Biochemist: How does a nanobody grip a site that mixes charged side chains, greasy ones and exposed strand backbone? The target is single-stranded DNA-binding protein from Tenacibaculum maritimum.

Target: MSSLKNSVTLFGNILNNPKLIPQSNNRKLVVFNFNVVEDYKDSNRKKRVSATIVNVIAWNEKAQYIYDNLKKGTQIAIDGRIKTRQLKIDRNTEYKTEVQIDEFLILNT

Starting nanobody: QVKLEESGGGLVQAGGSLRLSCAASERTASILNMAWFRQAPGAEREFVAVIKWYGGDTYYADSVKGRFTISRDNAKVTVYLQMNNLKREDTAVYFCAVSNRFRPSTEPERYQYWGQGTQVTVSS

In silico complex, binder last:
Amino acid sequence: MSSLKNSVTLFGNILNNPKLIPQSNNRKLVVFNFNVVEDYKDSNRKKRVSATIVNVIAWNEKAQYIYDNLKKGTQIAIDGRIKTRQLKIDRNTEYKTEVQIDEFLILNT
Amino acid sequence: QVKLEESGGGLVQAGGSLRLSCAASERTASILNMAWFRQAPGAEREFVAVIKWYGGDTYYADSVKGRFTISRDNAKVTVYLQMNNLKREDTAVYFCAVSNRFRPSTEPERYQYWGQGTQVTVSS
Repeated sequence: MSSLKNSVTLFGNILNNPKLIPQSNNRKLVVFNFNVVEDYKDSNRKKRVSATIVNVIAWNEKAQYIYDNLKKGTQIAIDGRIKTRQLKIDRNTEYKTEVQIDEFLILNT
Repeated sequence: QVKLEESGGGLVQAGGSLRLSCAASERTASILNMAWFRQAPGAEREFVAVIKWYGGDTYYADSVKGRFTISRDNAKVTVYLQMNNLKREDTAVYFCAVSNRFRPSTEPERYQYWGQGTQVTVSS
């Protein structure tokens, strides 16, 4: 894979117990909200914590593992990419942008 | 913290066999891969074998394929290395390592917890 600009590296914690959603052709999808934790210093050089909440998904083997073993509060680091799903709601098309996990590592909480 | 305890090393004749064991101190979700590395005197630490904890897939260095087998006991949180048809070049300190990453790796820097090592010496 060439170096593409669709690459995301995140550290933080799972905000809700992952939900496993069966898909067609025996595919599995897990979804959860993820609190991205960033440290920075303000103008007084005091350490501060910023939080960004993102939707995270994973497929198949990763999905099954995450559903079975991870829960709200679990700290992980994620390498992934941004993906957009097209949703049809009534007569309208909506887009949901999510972080799709390519690789993760578990940090004890 | 995961603490690893290796055992099973020793002196063996060329062509012989040894079985190494590595027990983890506790069951934790952060044990996603367990691997064996080895280091001969004056050499860099090199990959031997790894087993994915979830699913059980195994991977081997080319130099040991067909001779070494990695396996696990989930209940004891223990990984084993069965070493058959040992050669003089297999002489090394063997280290057990644990990765908290989902994908297994042959690179030592991808492993967060390490045992103290167990000496394997193959005599001619």

Structural biologist: It must suit both a helix and a neighbouring strand. All structures and binding outcomes here are computed, not measured. Numbering runs sequentially along each chain, not by an antibody scheme.

Biochemist: Is the binder swap R101A affinity-enhancing, affinity-reducing or neutral?

Structural biologist: Affinity-reducing, by prediction. Arg101 in CDR3 rests against target Leu105. Alanine probably cannot replace that long side chain, and the mutant has no reliable pose.

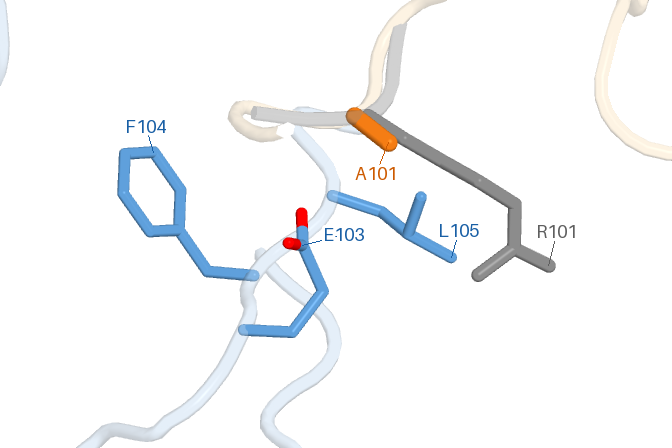
R101A, with the old side chain gray, the new one orange, and target Glu103, Phe104 and Leu105 blue. Each close-up shows one of several predicted models, with close polar atoms joined by dashes; the text goes by what most predictions agree on, which may be fewer bonds.

Biochemist: What happens to binding with K52N and N100L?

Structural biologist: It likely goes down. Lys52 in CDR2 forms a salt bridge with target Glu61, while Asn100 in CDR3 hydrogen-bonds to target Ile106's backbone. The swaps remove a charge and an amide, and either loss could explain the uncertain placement.

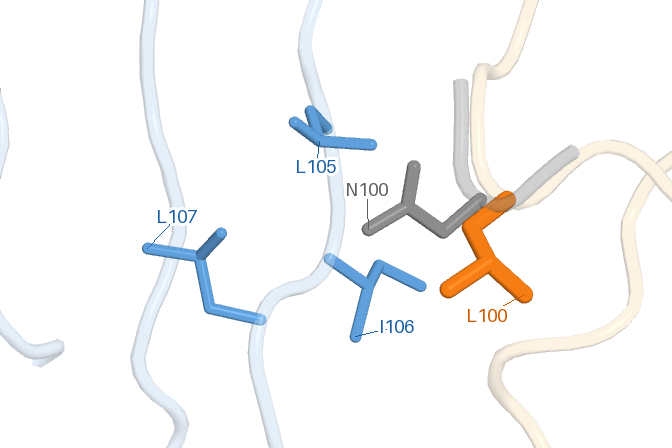
N100L beside target Leu105, Ile106 and Leu107.

Biochemist: What affinity change is expected for Y54F, R101N and R103K?

Structural biologist: A decrease, with no dependable pose. Position 54 in CDR2 loses the hydroxyl that bonds to target Asp68, position 101 shortens, and position 103 stays positive. Their effects can't be separated.

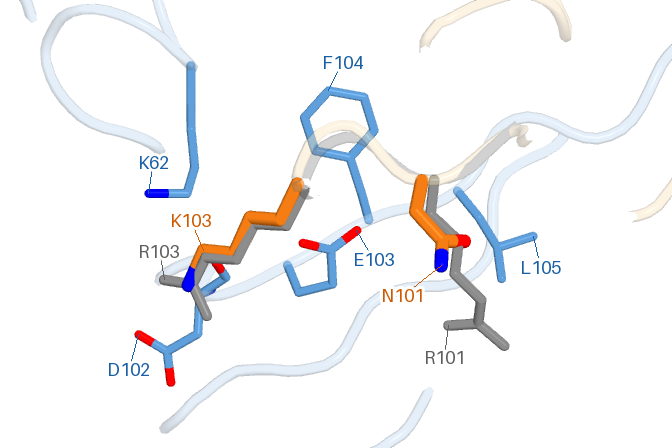
R103K and R101N laid onto the earlier pose, near target Lys62, Glu103 and Leu105.

Biochemist: Does the A29L, N100L mutant bind more tightly than the best design so far?

Structural biologist: No, predicted binding is weaker, and its contacts are uncertain. Ala29 in CDR1 bonds through its backbone to target Tyr65. Losing the Asn100 amide is again a suspect, but isn't isolated.

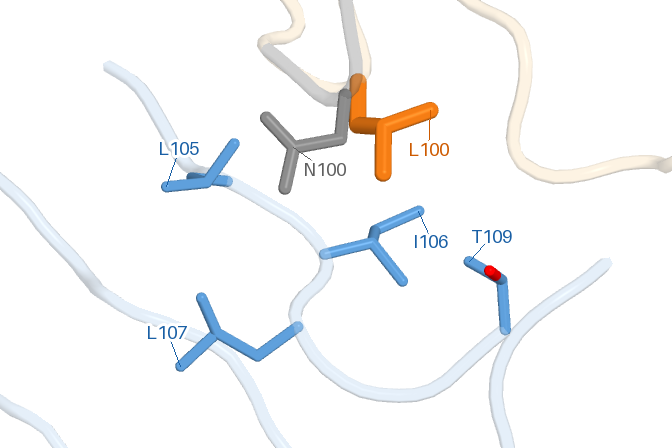
N100L among target Leu105, Ile106, Leu107 and Thr109.

Biochemist: How would you categorise N100E alone?

Structural biologist: As affinity-reducing in the model, with no settled pose. Glutamate is polar, but like leucine it lacks a side-chain hydrogen-bond donor. I infer that target Ile106's backbone favours a partner that has one.

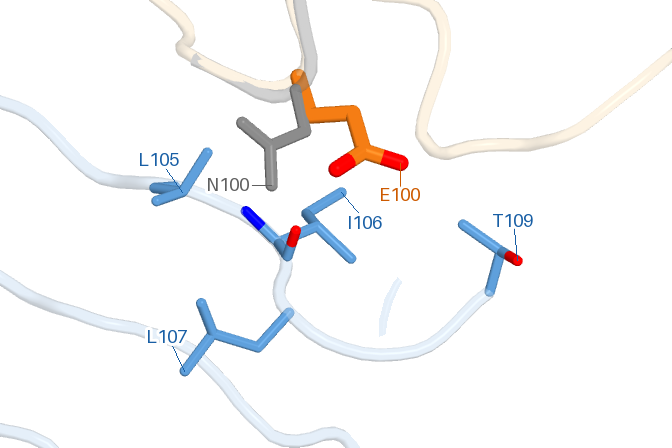
N100E near target Leu105, Ile106 and Leu107.

Biochemist: What does R103S do to binding?

Structural biologist: It likely goes up sharply, making this the best design so far. Arg103 in CDR3 lies against target Glu103 but puts positive charge near target Lys62. Serine keeps the backbone hydrogen bond to that glutamate and adds another bond. Less repulsion and the extra bond plausibly both help.

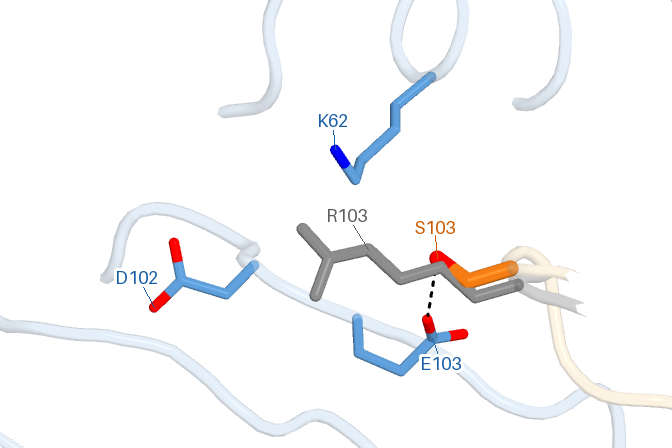
R103S with target Lys62, Asp102 and Glu103.

Biochemist: On that background, what change do you expect from A29L and Y113D?

Structural biologist: An increase in predicted affinity, so both carry forward. Leu29 trades the backbone bond to target Tyr65 for packing against target Asn69. In CDR3, Tyr113 only grazes target Asn108, and aspartate makes no lasting contact. The new packing may help, but neither swap earns sole credit.

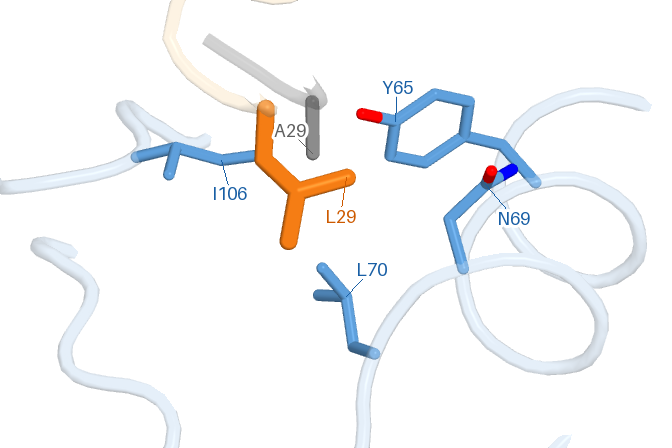
A29L beside target Tyr65, Asn69, Leu70 and Ile106.

Biochemist: Do L32M, K52N and Y54F together tighten binding?

Structural biologist: No, it is predicted to be far weaker. In CDR1, Met32 keeps leucine's contacts with target Tyr65 and Ile106 and adds target Phe104. But Asn52 loses the salt bridge, and Phe54 retains only target Tyr65, giving up target Glu61, Gln64 and Asp68. Those losses may outweigh the added packing.

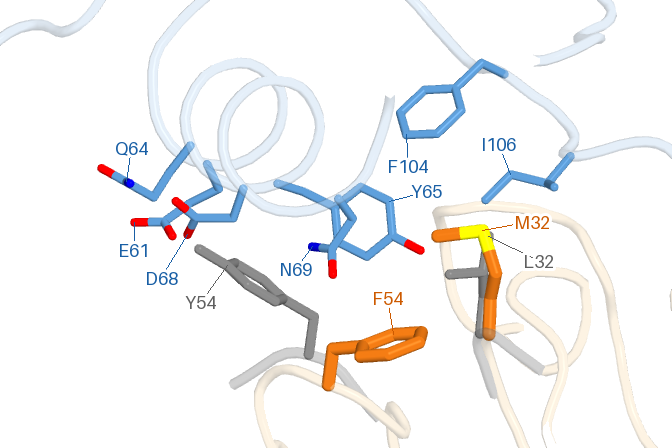
Y54F and L32M with target Glu61, Tyr65, Asp68, Phe104 and Ile106.

Biochemist: Which category fits L32E with K52H?

Structural biologist: Strongly affinity-reducing, as computed, with no credible pose. Glutamate brings charge where Leu32 meets a greasy patch, while histidine, shorter and mostly neutral, probably replaces lysine poorly opposite target Glu61.

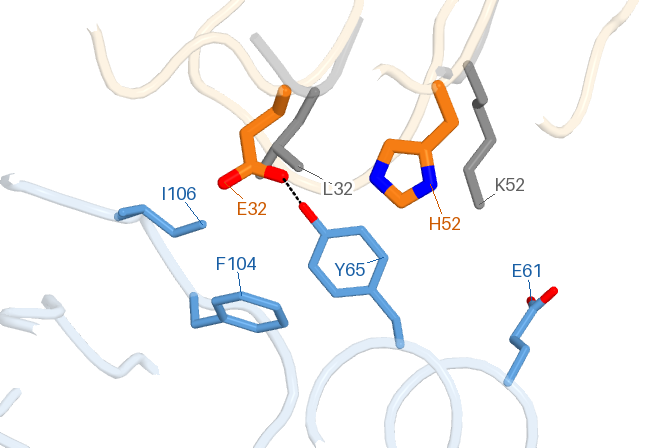
L32E and K52H near target Glu61, Tyr65, Phe104 and Ile106.

Biochemist: Where does binding go with L32Y and K52Y?

Structural biologist: Likely far down. The model can't place this mutant reliably. Tyrosine may be too bulky for Leu32's spot, and it can't supply Lys52's charge.

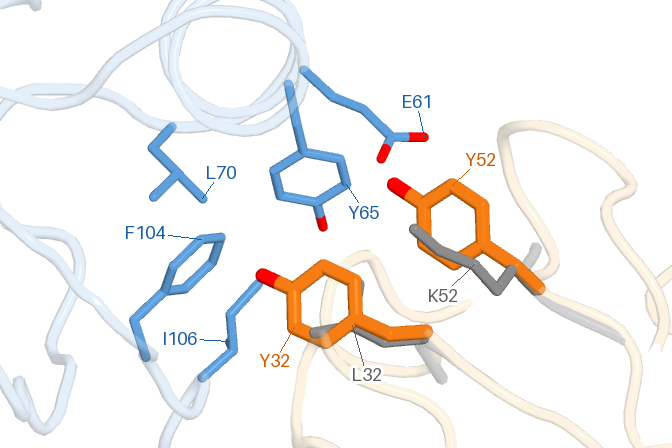
L32Y and K52Y overlaid on the earlier pose, with target Glu61, Tyr65 and Ile106.

Biochemist: What is the expected affinity change for T28S, L29F and L32K?

Structural biologist: A large decrease, leaving the pose unresolved. All lie in CDR1, where Thr28 has no stable contact and Leu29 touches target Asn69. I suspect lysine's charge in place of the greasy Leu32, though phenylalanine's bulk could also matter.

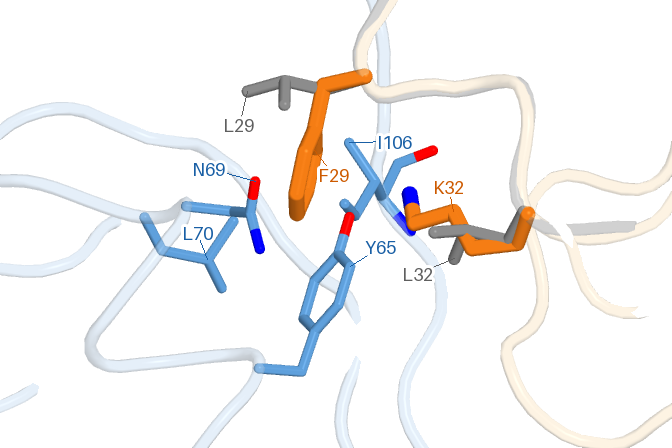
L29F and L32K on the earlier pose, beside target Tyr65, Asn69 and Ile106.

Biochemist: Is the N100R, F102G mutant a tighter binder?

Structural biologist: No, modelled binding is much weaker, with no trustworthy pose. Phe102 in CDR3 nestles among target Glu61, Lys62, Tyr65 and Phe104, and its backbone pairs with the target strand. Glycine removes the ring and may loosen the loop, while arginine replaces the Asn100 amide.

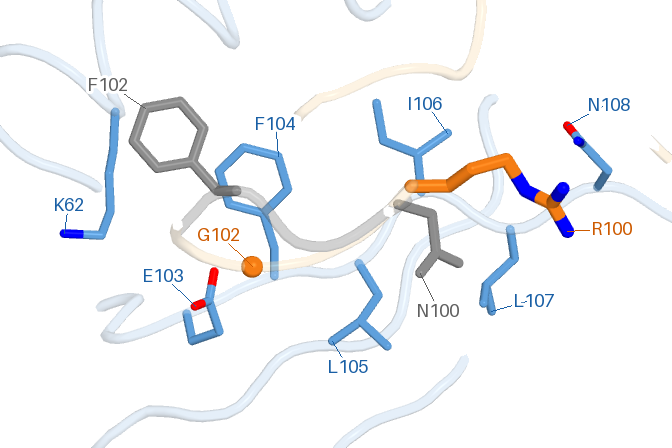
F102G and N100R laid onto the earlier pose, along target Lys62, Phe104, Leu105 and Ile106.

Biochemist: Is R101P enhancing, reducing or neutral?

Structural biologist: It greatly reduces predicted affinity, and no clear pose emerges. Besides touching target Leu105, Arg101 sits between two binder residues that pair backbones with the target. Proline plausibly distorts that stretch while also losing arginine's reach.

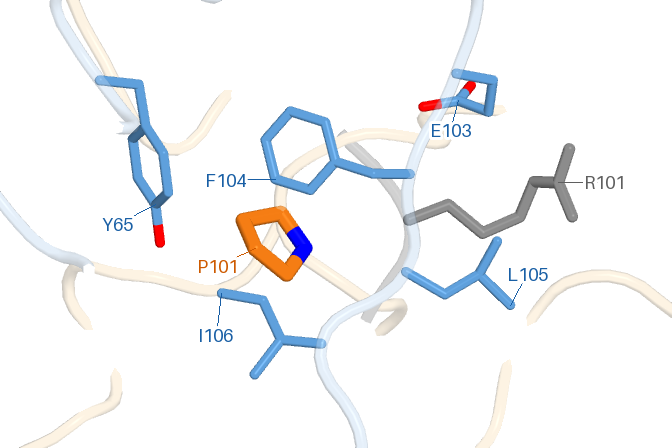
R101P superimposed on the earlier pose, near target Glu103, Phe104, Leu105 and Ile106.

Biochemist: What happens to binding with S103F?

Structural biologist: It likely falls. Phe103 keeps the backbone bond to target Glu103 but replaces serine's extra bond with packing, and binder Tyr54 loses contact with target Glu61. Both side chains are neutral, so serine's small size or hydroxyl seems to count.

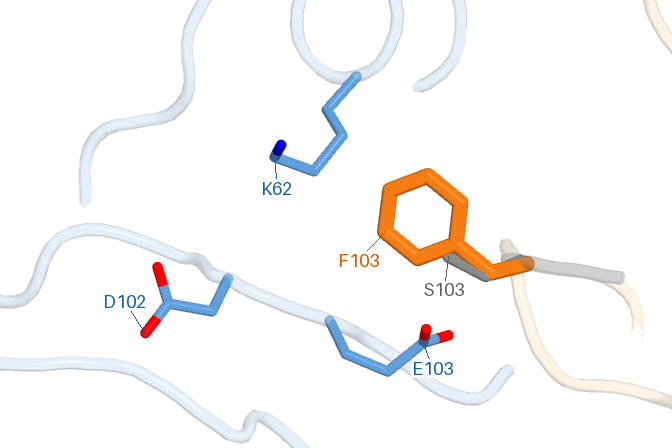
S103F with target Lys62, Asp102 and Glu103.

Biochemist: What should S30R, Y54N and Q112T do to affinity?

Structural biologist: An increase is expected, and all three carry forward. In CDR1, Ser30 only brushes target Ile106, whereas arginine lies against target Ile106 and Leu107. Asn54 gives up tyrosine's packing and hydrogen bond, scarcely reaching target Glu61, but binder Trp53 now settles against target Glu61 and Tyr65, perhaps compensating. Position 112 in CDR3 has no persistent contact either way. No swap's share is isolated.

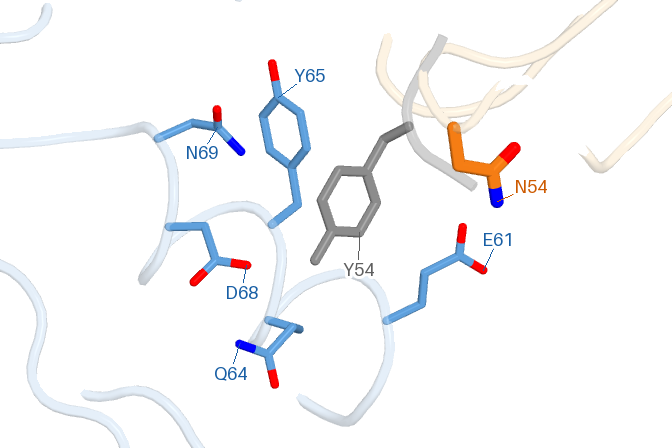
Y54N beside target Glu61, Gln64, Tyr65 and Asp68.

Biochemist: Does W53V bind more tightly than the best design so far?

Structural biologist: No, predicted binding is essentially unchanged, so tryptophan stays. Valine loses the contacts with target Glu61 and Tyr65, and binder Arg101 loses a salt bridge to target Glu103. Binder Asn54 now meets target Tyr65, though that doesn't fully explain the tolerance.

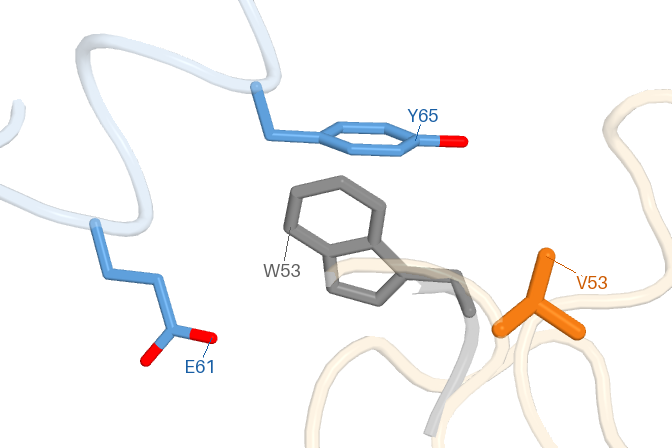
W53V with target Glu61 and Tyr65.

Biochemist: Which design is best overall?

Structural biologist: The one carrying A29L, S30R, Y54N, R103S, Q112T and Y113D. It is predicted to bind far better than the start, with a confidently modelled interface.

Its sequence: QVKLEESGGGLVQAGGSLRLSCAASERTLRILNMAWFRQAPGAEREFVAVIKWNGGDTYYADSVKGRFTISRDNAKVTVYLQMNNLKREDTAVYFCAVSNRFSPSTEPERYTDWGQGTQVTVSS

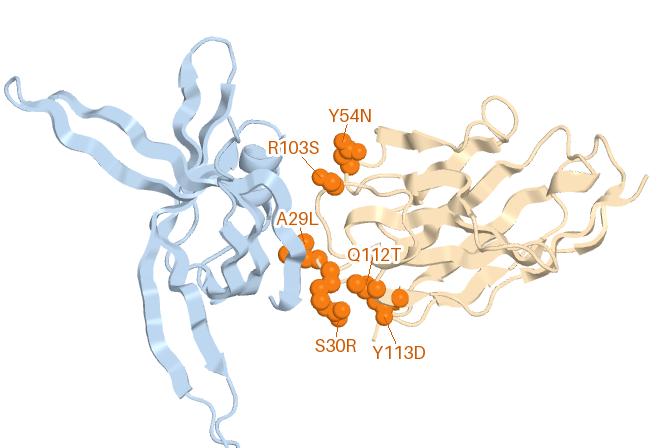
The final complex, target pale blue and binder pale orange, with side chains that differ from the start as orange spheres.

Biochemist: So what does this target want from a binder?

Structural biologist: The predictions favour a CDR3 that pairs with the target strand, using an amide at 100, arginine's reach at 101, an aromatic ring at 102 and a small hydrogen-bonding residue at 103. They also favour leucine at 32 against target Tyr65 and Ile106, and lysine at 52 opposite target Glu61, although binder positions 32, 52 and 102 change only alongside others. Binder Leu29 and Arg30 appear to extend the packing, while 53 and 54 can each accept a smaller residue in some contexts.

They disfavour charge at binder position 32, losing the positive charge at 52 or the amide at 100, proline at 101, glycine at 102, and a bulky or positive residue at 103 beside target Lys62.